# An antibody Fv against a molybdopterin synthase sulfur carrier

The surface in question lies on the sulfur carrier subunit of molybdopterin synthase from Bacteroidota. It takes in several strands, their neighbouring loops, the edge of a helix and the C-terminal tail, and it mixes aromatic and aliphatic side chains with polar ones.

Target sequence: MKVQVKYFGMIAEAVGKPEEELELDPGTSVSELKMNQVKSYGIKDPDSVQIAVNQHLNQEIELKEGDEVAFLPPFAGG

Starting Fv: VH: QVQLVQSGAEVKKPGASVKVSCKAFGYTDLDYFIHWVRQAPGQGLEWVGWILMSAGVINYAQKFQGRVTMTRDTSISTAYMELSRLRSDDTAVYYCARSKLDLIAFGIWGQGTMVTVSS VL: DIQMTQSPSSVSASVGDRVTIACRASESVGNALNWYQQRPGKAPQLLIYAASSLESGVPSRFSGSGSGTDFTLTINSLQPEDFATYYCQQSFLIPLTFGGGTKLEIK

Structure prediction before any mutation:
Amino acid sequence: MKVQVKYFGMIAEAVGKPEEELELDPGTSVSELKMNQVKSYGIKDPDSVQIAVNQHLNQEIELKEGDEVAFLPPFAGG
Amino acid sequence: QVQLVQSGAEVKKPGASVKVSCKAFGYTDLDYFIHWVRQAPGQGLEWVGWILMSAGVINYAQKFQGRVTMTRDTSISTAYMELSRLRSDDTAVYYCARSKLDLIAFGIWGQGTMVTVSS
Amino acid sequence: DIQMTQSPSSVSASVGDRVTIACRASESVGNALNWYQQRPGKAPQLLIYAASSLESGVPSRFSGSGSGTDFTLTINSLQPEDFATYYCQQSFLIPLTFGGGTKLEIK
Repeated sequence: MKVQVKYFGMIAEAVGKPEEELELDPGTSVSELKMNQVKSYGIKDPDSVQIAVNQHLNQEIELKEGDEVAFLPPFAGG
Repeated sequence: QVQLVQSGAEVKKPGASVKVSCKAFGYTDLDYFIHWVRQAPGQGLEWVGWILMSAGVINYAQKFQGRVTMTRDTSISTAYMELSRLRSDDTAVYYCARSKLDLIAFGIWGQGTMVTVSS
Repeated sequence: DIQMTQSPSSVSASVGDRVTIACRASESVGNALNWYQQRPGKAPQLLIYAASSLESGVPSRFSGSGSGTDFTLTINSLQPEDFATYYCQQSFLIPLTFGGGTKLEIK
């Protein structure tokens, strides 16, 4: 399945690009994608990275074809 | 110079919806939040939610979940807040305000939009 | 939710006075505390961010202090334009919340 991944702020700097399309195995979760990208790009402090799926934060879901996933830096208030 | 300009005052009946616009002038960068804050007559300030202009990511205060929708049109640098199933205690001035992505402080405010809900 | 309590709710003072306004958070917000001034009929304006950082263009007679749960806005040598309502606001945790306001009136 294909998903669009976008990186913001300091995360985009660490990754070296603002976005990419990824081919993922069916049934990949948000948490699995987060961990894979943290490892692949050496993103520091992974617990502070916030994930939005289709514009909504804090989703514990399996990703679907065409989902848009945003990697956001920590906010002062969360 | 950066400024936010909001749509004009609205008078609504209970049960209706209202959509307020907030147009940003004086910049082209979209990596900022637009927050919506309301103030009932003679009362304090209440945060409604935010939208990240570049990504469309939203977060609403729980009190408004299910009644509020925040959207944006990046081509005209405009944010929108729609509040549905209006009731008299939704009567307030609704402000939009801008903050940076990594510093949540409302440095720029719109002029406010008065929304009156009356029978 | 983090509740923000301001005191006093109103204060009367004269031009040239020093005024102190207190803000208390129901739980620690670190330094994620902002102060706003609202003149009658106007939108709020940011004065202080991150507890003690002065916003650009704000007069130096305004200062902020505190961290955690207890914060103070101080206005030295009040000017006629300082008679307004002041709000604190925590930016540590959503929902973002404001204090109830402190109305500063001319004596």

All structures here are predicted, and every change in binding is a computational model's assessment of those structures, with nothing measured. Binder residues carry H: or L: for the heavy or light chain, while target residues have no prefix. Numbering runs sequentially along each chain and follows no antibody scheme. Each candidate is made from the incumbent, the best design so far, and compared with it.

## CDR-H2 and the surrounding loops

Candidate 1 makes H:V57T in CDR-H2. The starting Fv cannot be placed reliably on the target, so the valine has no contacts we can assign. Predicted binding is reduced, and the placement stays uncertain. Threonine trades a methyl group for a hydroxyl, which may mean that polarity is unwelcome here.

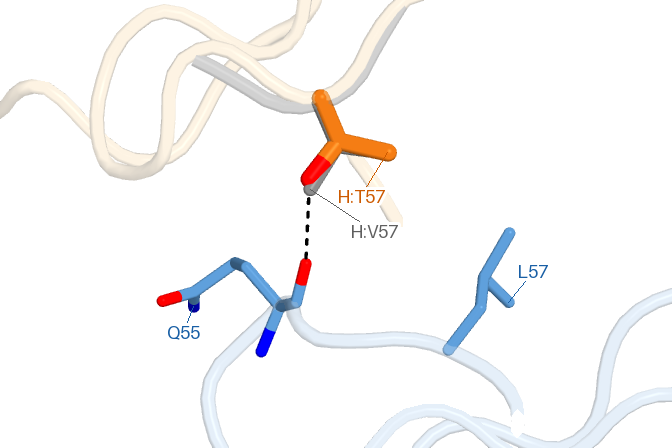
H:V57T near target Gln55 and Leu57, with the old binder laid onto the new pose, the old side chain in gray, the new one in orange and target residues in blue. Dashes in these pictures mark polar contacts in a single prediction; some don't hold up in repeat predictions, and the text doesn't count them.

Candidate 2, H:F33W/L:F92Y, exchanges aromatics in CDR-H1 and CDR-L3, where neither phenylalanine has a known partner. Predicted binding is essentially unchanged, and the start remains the incumbent. Neither the larger ring nor the added hydroxyl can be given a dependable position on the target.

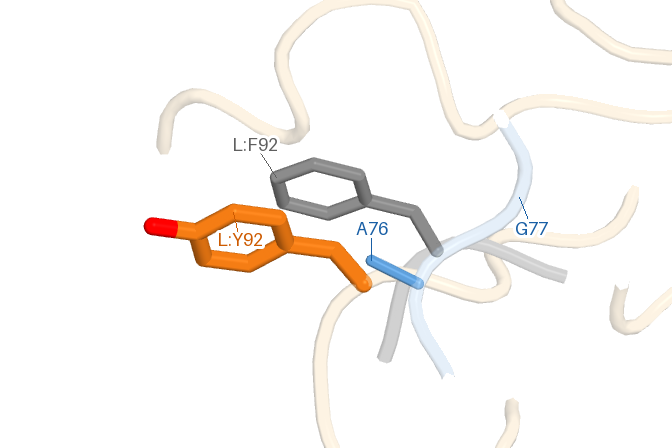
L:F92Y with target Ala76 and Gly77.

Candidate 3 returns to CDR-H2 with H:I58T, replacing an isoleucine whose contacts are likewise undefined. The modelled interaction gets weaker. Lost hydrophobic bulk could be responsible, but the complex is too uncertain to show where that would matter.

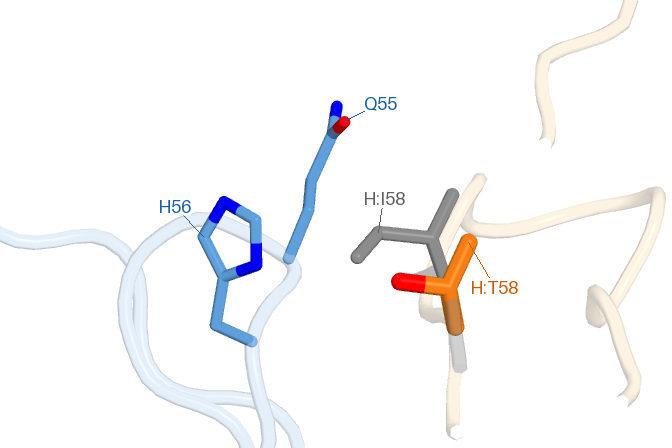
H:I58T beside target Gln55 and His56.

Candidate 4, H:V57M/H:L101I, reshapes aliphatic residues in CDR-H2 and CDR-H3, again with no established contacts to go on. The pair is expected to hurt, and the Fv still finds no settled orientation. Both positions stay hydrophobic, so shape may matter at one or both.

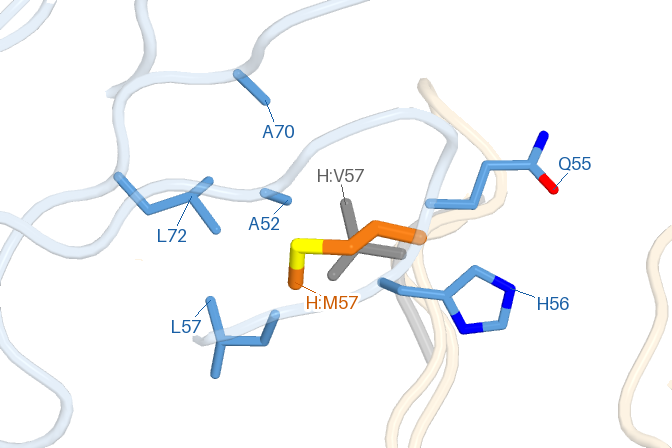
H:V57M among target Ala52, Gln55, His56, Leu57, Ala70 and Leu72.

## The light-chain loops and CDR-H3

Candidate 5, L:G30R/L:I94A, replaces a glycine in CDR-L1 and an isoleucine in CDR-L3, neither with assignable contacts. Predicted affinity increases greatly, and this becomes the incumbent. The complex now has a well-defined arrangement, yet neither L:Arg30 nor L:Ala94 touches the target consistently, so direct contacts do not explain the gain. Replacing glycine might restrain a loop, or trimming isoleucine might remove an obstruction. The two effects cannot be separated, and both mutations are carried forward.

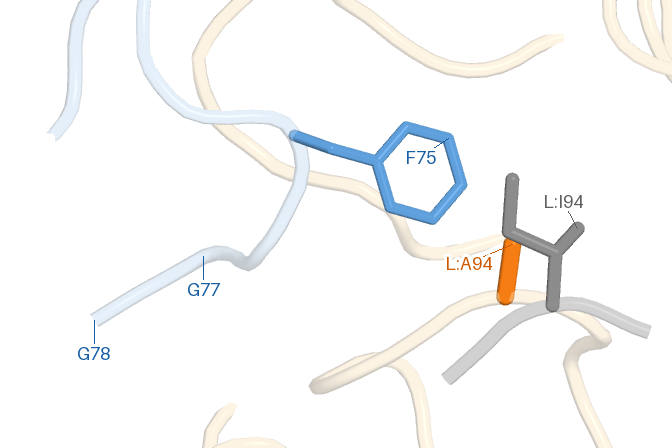
L:I94A with target Phe75, Gly77 and Gly78.

Candidate 6 is H:L101S/L:S91G. In the incumbent, H:Leu101 of CDR-H3 rests against target Phe8, and L:Ser91 of CDR-L3 grazes Phe75. Predicted binding is sharply reduced, and the Fv loses its defined placement. Serine is probably a poor substitute for leucine against an aromatic ring, although the glycine could also loosen CDR-L3.

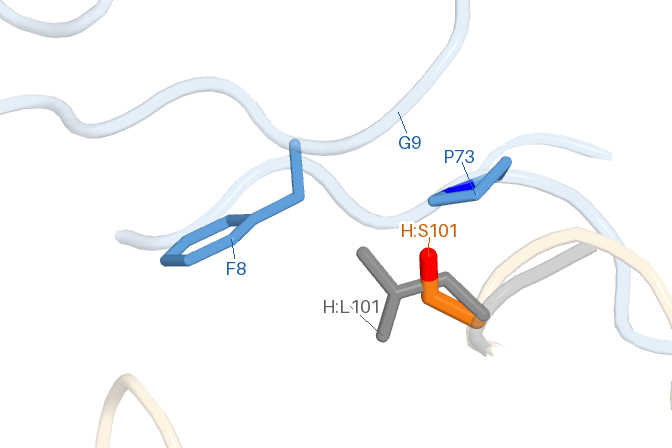
H:L101S near target Phe8, Gly9 and Pro73.

## CDR-H2 against the Gln55 to Leu57 loop

Candidate 7, H:W50Y/H:N59I, changes CDR-H2 residues that both lie against target Leu57. The modelled interaction gets much weaker, leaving no trustworthy geometry for the new side chains. Tyrosine offers less surface than tryptophan, while isoleucine puts a branched hydrocarbon in place of an amide. Either could spoil the fit around Leu57.

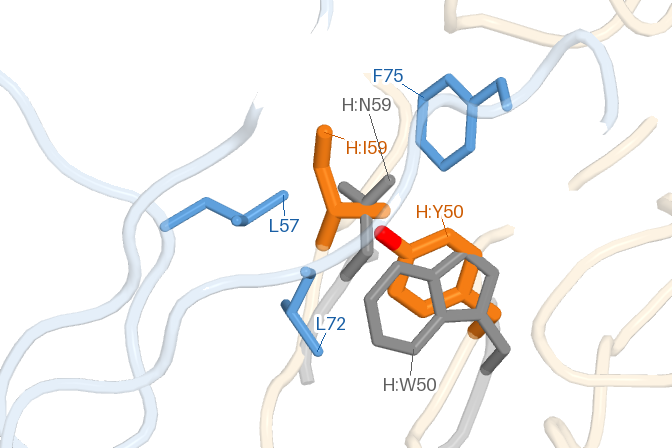
H:W50Y/H:N59I with target Leu57, Leu72 and Phe75.

Candidate 8 carries H:G56K/H:I58V. H:Gly56 makes only glancing contact with target Gln55, whereas H:Ile58 forms a backbone-to-backbone hydrogen bond with Gln55 and leans on His56. Predicted affinity decreases steeply, and the binding orientation becomes uncertain. Valine could in principle keep the backbone bond, but lysine may distort the turn that positions it. Reduced packing against His56 may contribute as well.

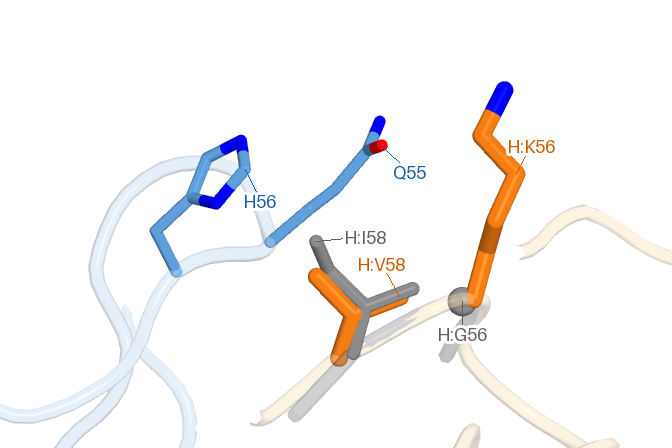
H:G56K/H:I58V beside target Gln55 and His56.

Candidate 9, H:G56D/L:F92G, alters the same glycine next to Gln55, along with a CDR-L3 phenylalanine that has no persistent target contact in this incumbent. These mutations are expected to hurt badly, and no reliable complex emerges. Opposite charges at H:56 have now accompanied similar losses, which would fit a turn that needs glycine's backbone freedom. Both candidates carry a second mutation, however, and a new glycine in CDR-L3 could be disruptive by itself.

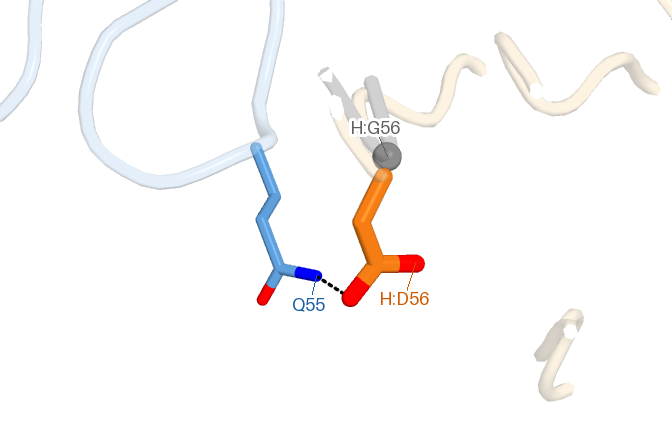
H:G56D next to target Gln55.

## The strands and the C-terminal tail

Candidate 10 makes H:F33Y in CDR-H1, where the phenylalanine has no regular partner on the target. Predicted binding is improved, and the tyrosine joins the incumbent. It lightly brushes target Gln50 and Leu72. The added hydroxyl is the only chemical difference, and it plausibly suits the polar end of Gln50, though no hydrogen bond is evident in this complex.

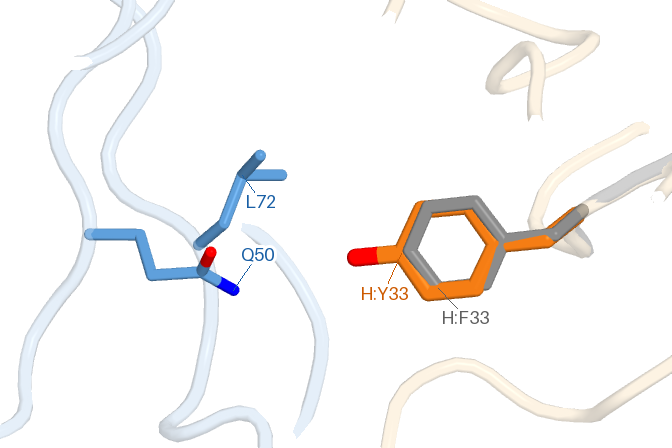
H:F33Y with target Gln50 and Leu72.

Candidate 11, L:L93G, removes a CDR-L3 side chain at a position that only skims target Phe75. Predicted binding is about the same, so the incumbent keeps its leucine. Glycine retains the marginal contact, suggesting that the leucine side chain adds little to the interface.

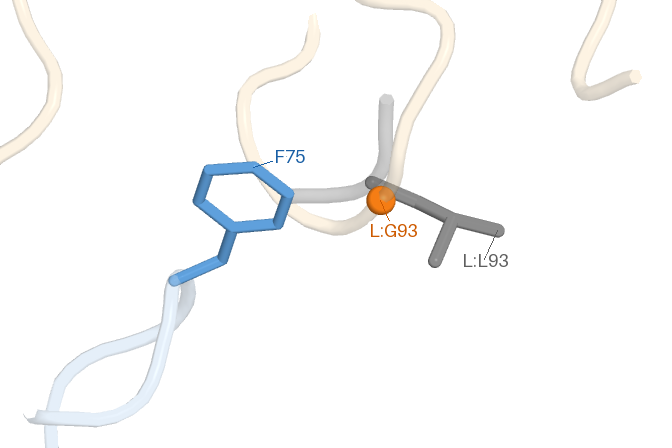
L:L93G near target Phe75.

Candidate 12 is H:L52Y/L:F92W. H:Leu52 in CDR-H2 sits against target Phe8, and L:Phe92 now lies on Ala76. Predicted affinity decreases greatly. H:Tyr52 reaches both Phe8 and Leu72, and L:Trp92 shifts to Gly77. Elsewhere, H:Tyr33 gains a hydrogen bond to Gln50 and packing on Phe75, and H:Ile104 meets Ala76, but H:Leu101 loses Phe8. The added contacts may simply reflect a rearrangement forced by the larger rings, at a cost to the overall fit.

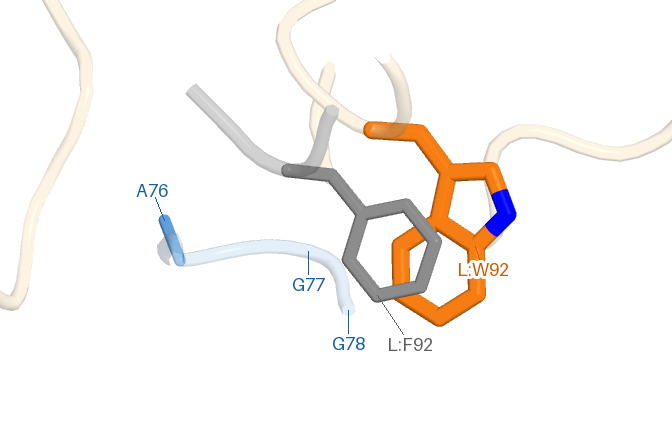
L:F92W alongside target Ala76, Gly77 and Gly78.

Candidate 13 takes H:L52Y alone, again replacing the leucine that meets Phe8. The modelled interaction is again far weaker, so this mutation is sufficient for a large loss. The tyrosine spans Phe8 and Leu72, H:Ile104 gains Ala76 while L:Phe92 loses it, and H:Leu101 once more comes away from Phe8. A likely reading is that a large ring at H:52 crowds Phe8 and displaces CDR-H3 from it.

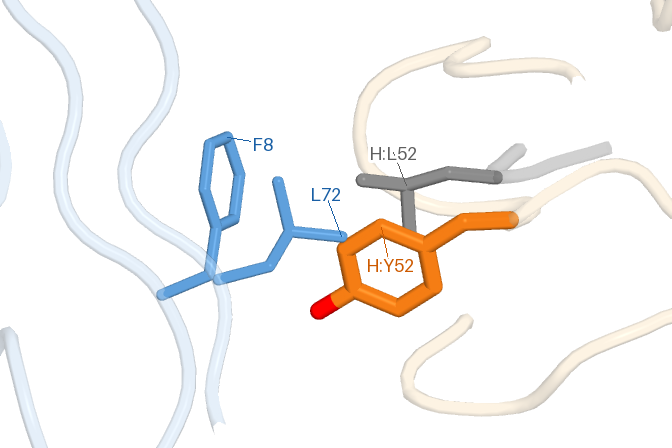
H:L52Y with target Phe8 and Leu72.

Candidate 14, H:N59M/L:L93M, replaces the asparagine lying against target Leu57 and the leucine at the fringe of Phe75. Predicted binding is reduced. Each methionine keeps its predecessor's contact, but H:Ile104 in CDR-H3 no longer rests on Phe75, which may account for the loss. The tolerance of L:93 for glycine casts some suspicion on H:N59M, without isolating it.

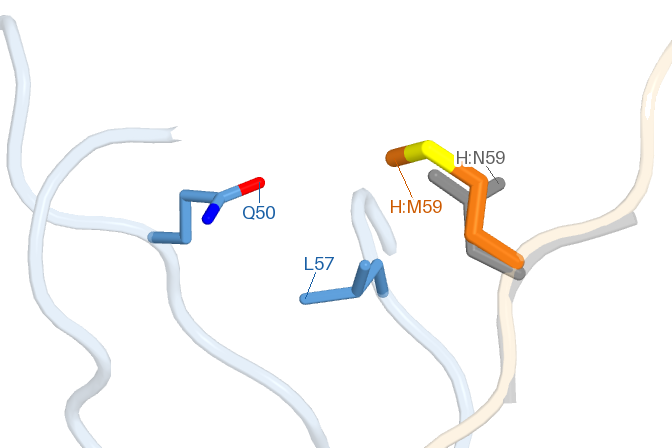
H:N59M near target Gln50 and Leu57.

## The heavy-chain loops around Leu72 and Pro73

Candidate 15 makes H:D102V in CDR-H3, where the aspartate lies against target Pro73. Predicted affinity decreases, even though valine preserves that contact. The contacts alone give no explanation. The site may prefer a polar or charged group, or a β-branched residue may sit awkwardly in this loop.

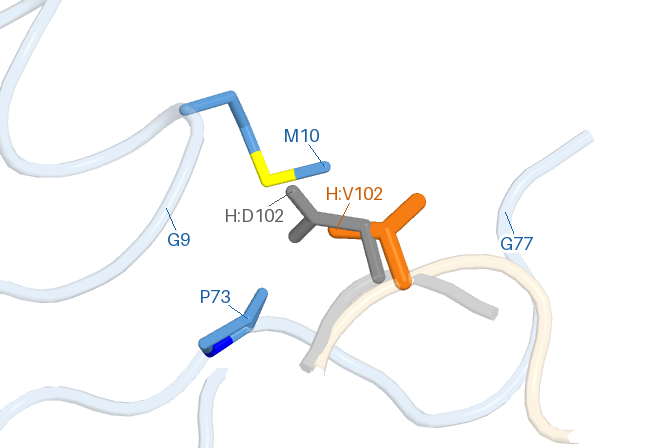
H:D102V with target Gly9, Met10, Pro73 and Gly77.

Candidate 16, H:Y33R, replaces the tyrosine that just reaches Gln50 and Leu72. The change is expected to hurt considerably. Arginine lies against Phe75 instead and gives up the tyrosine's contacts. A flexible, positively charged side chain probably fits this partly hydrophobic site less well than a neutral ring.

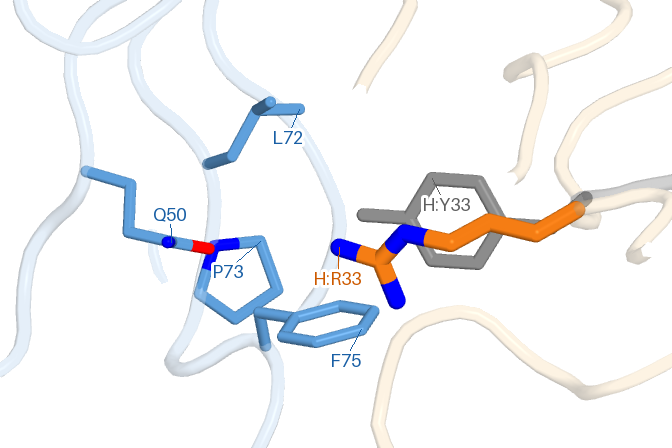
H:Y33R among target Gln50, Leu72, Pro73 and Phe75.

Candidate 17, H:L52V/H:D102E, shortens the leucine on Phe8 and lengthens the acidic side chain on Pro73. The modelled interaction gets stronger, and both mutations are kept. H:Val52 now contacts Leu72, while H:Glu102 holds on to Pro73, packs against Met10 and hydrogen-bonds to the Met10 backbone. H:Ser54 comes into contact with Phe8, and H:Tyr33 gains a hydrogen bond to Gln50 and packing on Phe75. Glutamate's extra methylene plausibly supplies the reach to Met10, and the smaller valine may let CDR-H2 settle closer, but neither mutation is tested alone.

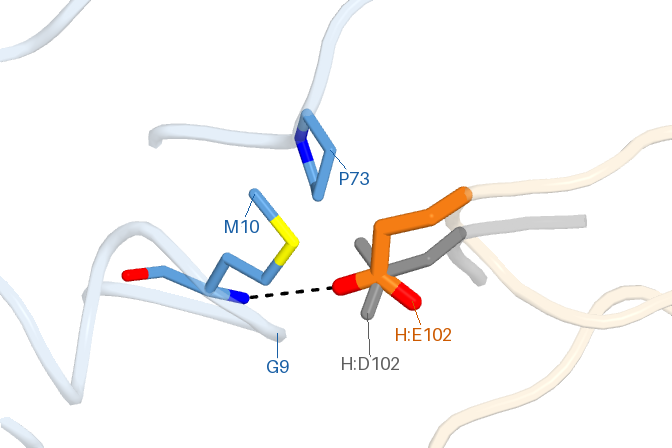
H:D102E with target Gly9, Met10 and Pro73.

## The interface as a whole

Candidate 17 is the best design overall, with predicted binding greatly improved over the start. It carries H:F33Y/H:L52V/H:D102E and L:G30R/L:I94A.

Final Fv: VH: QVQLVQSGAEVKKPGASVKVSCKAFGYTDLDYYIHWVRQAPGQGLEWVGWIVMSAGVINYAQKFQGRVTMTRDTSISTAYMELSRLRSDDTAVYYCARSKLELIAFGIWGQGTMVTVSS VL: DIQMTQSPSSVSASVGDRVTIACRASESVRNALNWYQQRPGKAPQLLIYAASSLESGVPSRFSGSGSGTDFTLTINSLQPEDFATYYCQQSFLAPLTFGGGTKLEIK

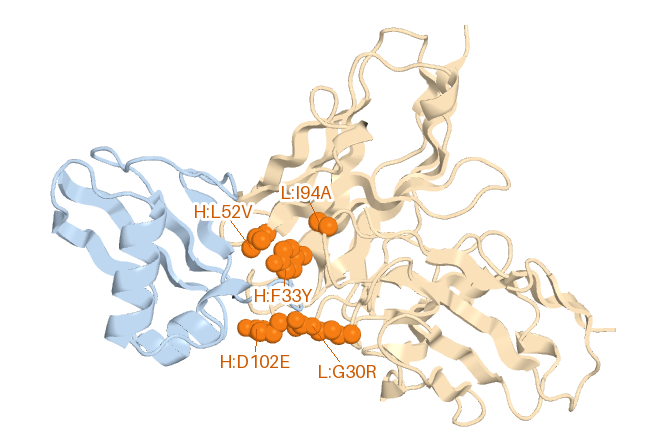
The whole final complex, with the target in pale blue, the binder in pale orange and the side chains that differ from the start as orange spheres.

The predictions favor an interface carried mainly by the heavy chain, with close hydrophobic packing supported by hydrogen bonds. In CDR-H2, H:Trp50 bridges target Leu57 and Phe75, H:Asn59 also meets Leu57, and the compact H:Val57 nestles among Ala52, Gln55, Leu57 and Leu72. The backbones of H:Ala55 and H:Ile58 hydrogen-bond to Gln55, and keeping glycine at H:56 and isoleucine at H:58 appears the safest way to preserve that arrangement. Target Phe8 is covered by the small H:Ser54 and H:Ala55 together with H:Leu101, which seems to call for a modest aliphatic residue at H:52.

At H:33 the preference is for tyrosine, which can both lie against Phe75 and bond to Gln50. At H:102 it is for an acidic side chain, with glutamate reaching the Met10 backbone. H:Ile104 and L:Leu96 complete the hydrophobic setting of Phe75, and L:Phe92 lies on Gly77. L:Arg30 and L:Ala94 are favored as a pair despite lacking steady contacts, while L:93 can do without its side chain.

The predictions argue against tyrosine at H:52, arginine at H:33, valine at H:102 and, on the less certain evidence of the starting design, threonine at H:57 or H:58. They also disfavor changes that pull H:Leu101 off Phe8 or H:Ile104 off Phe75, even when other contacts are kept or added.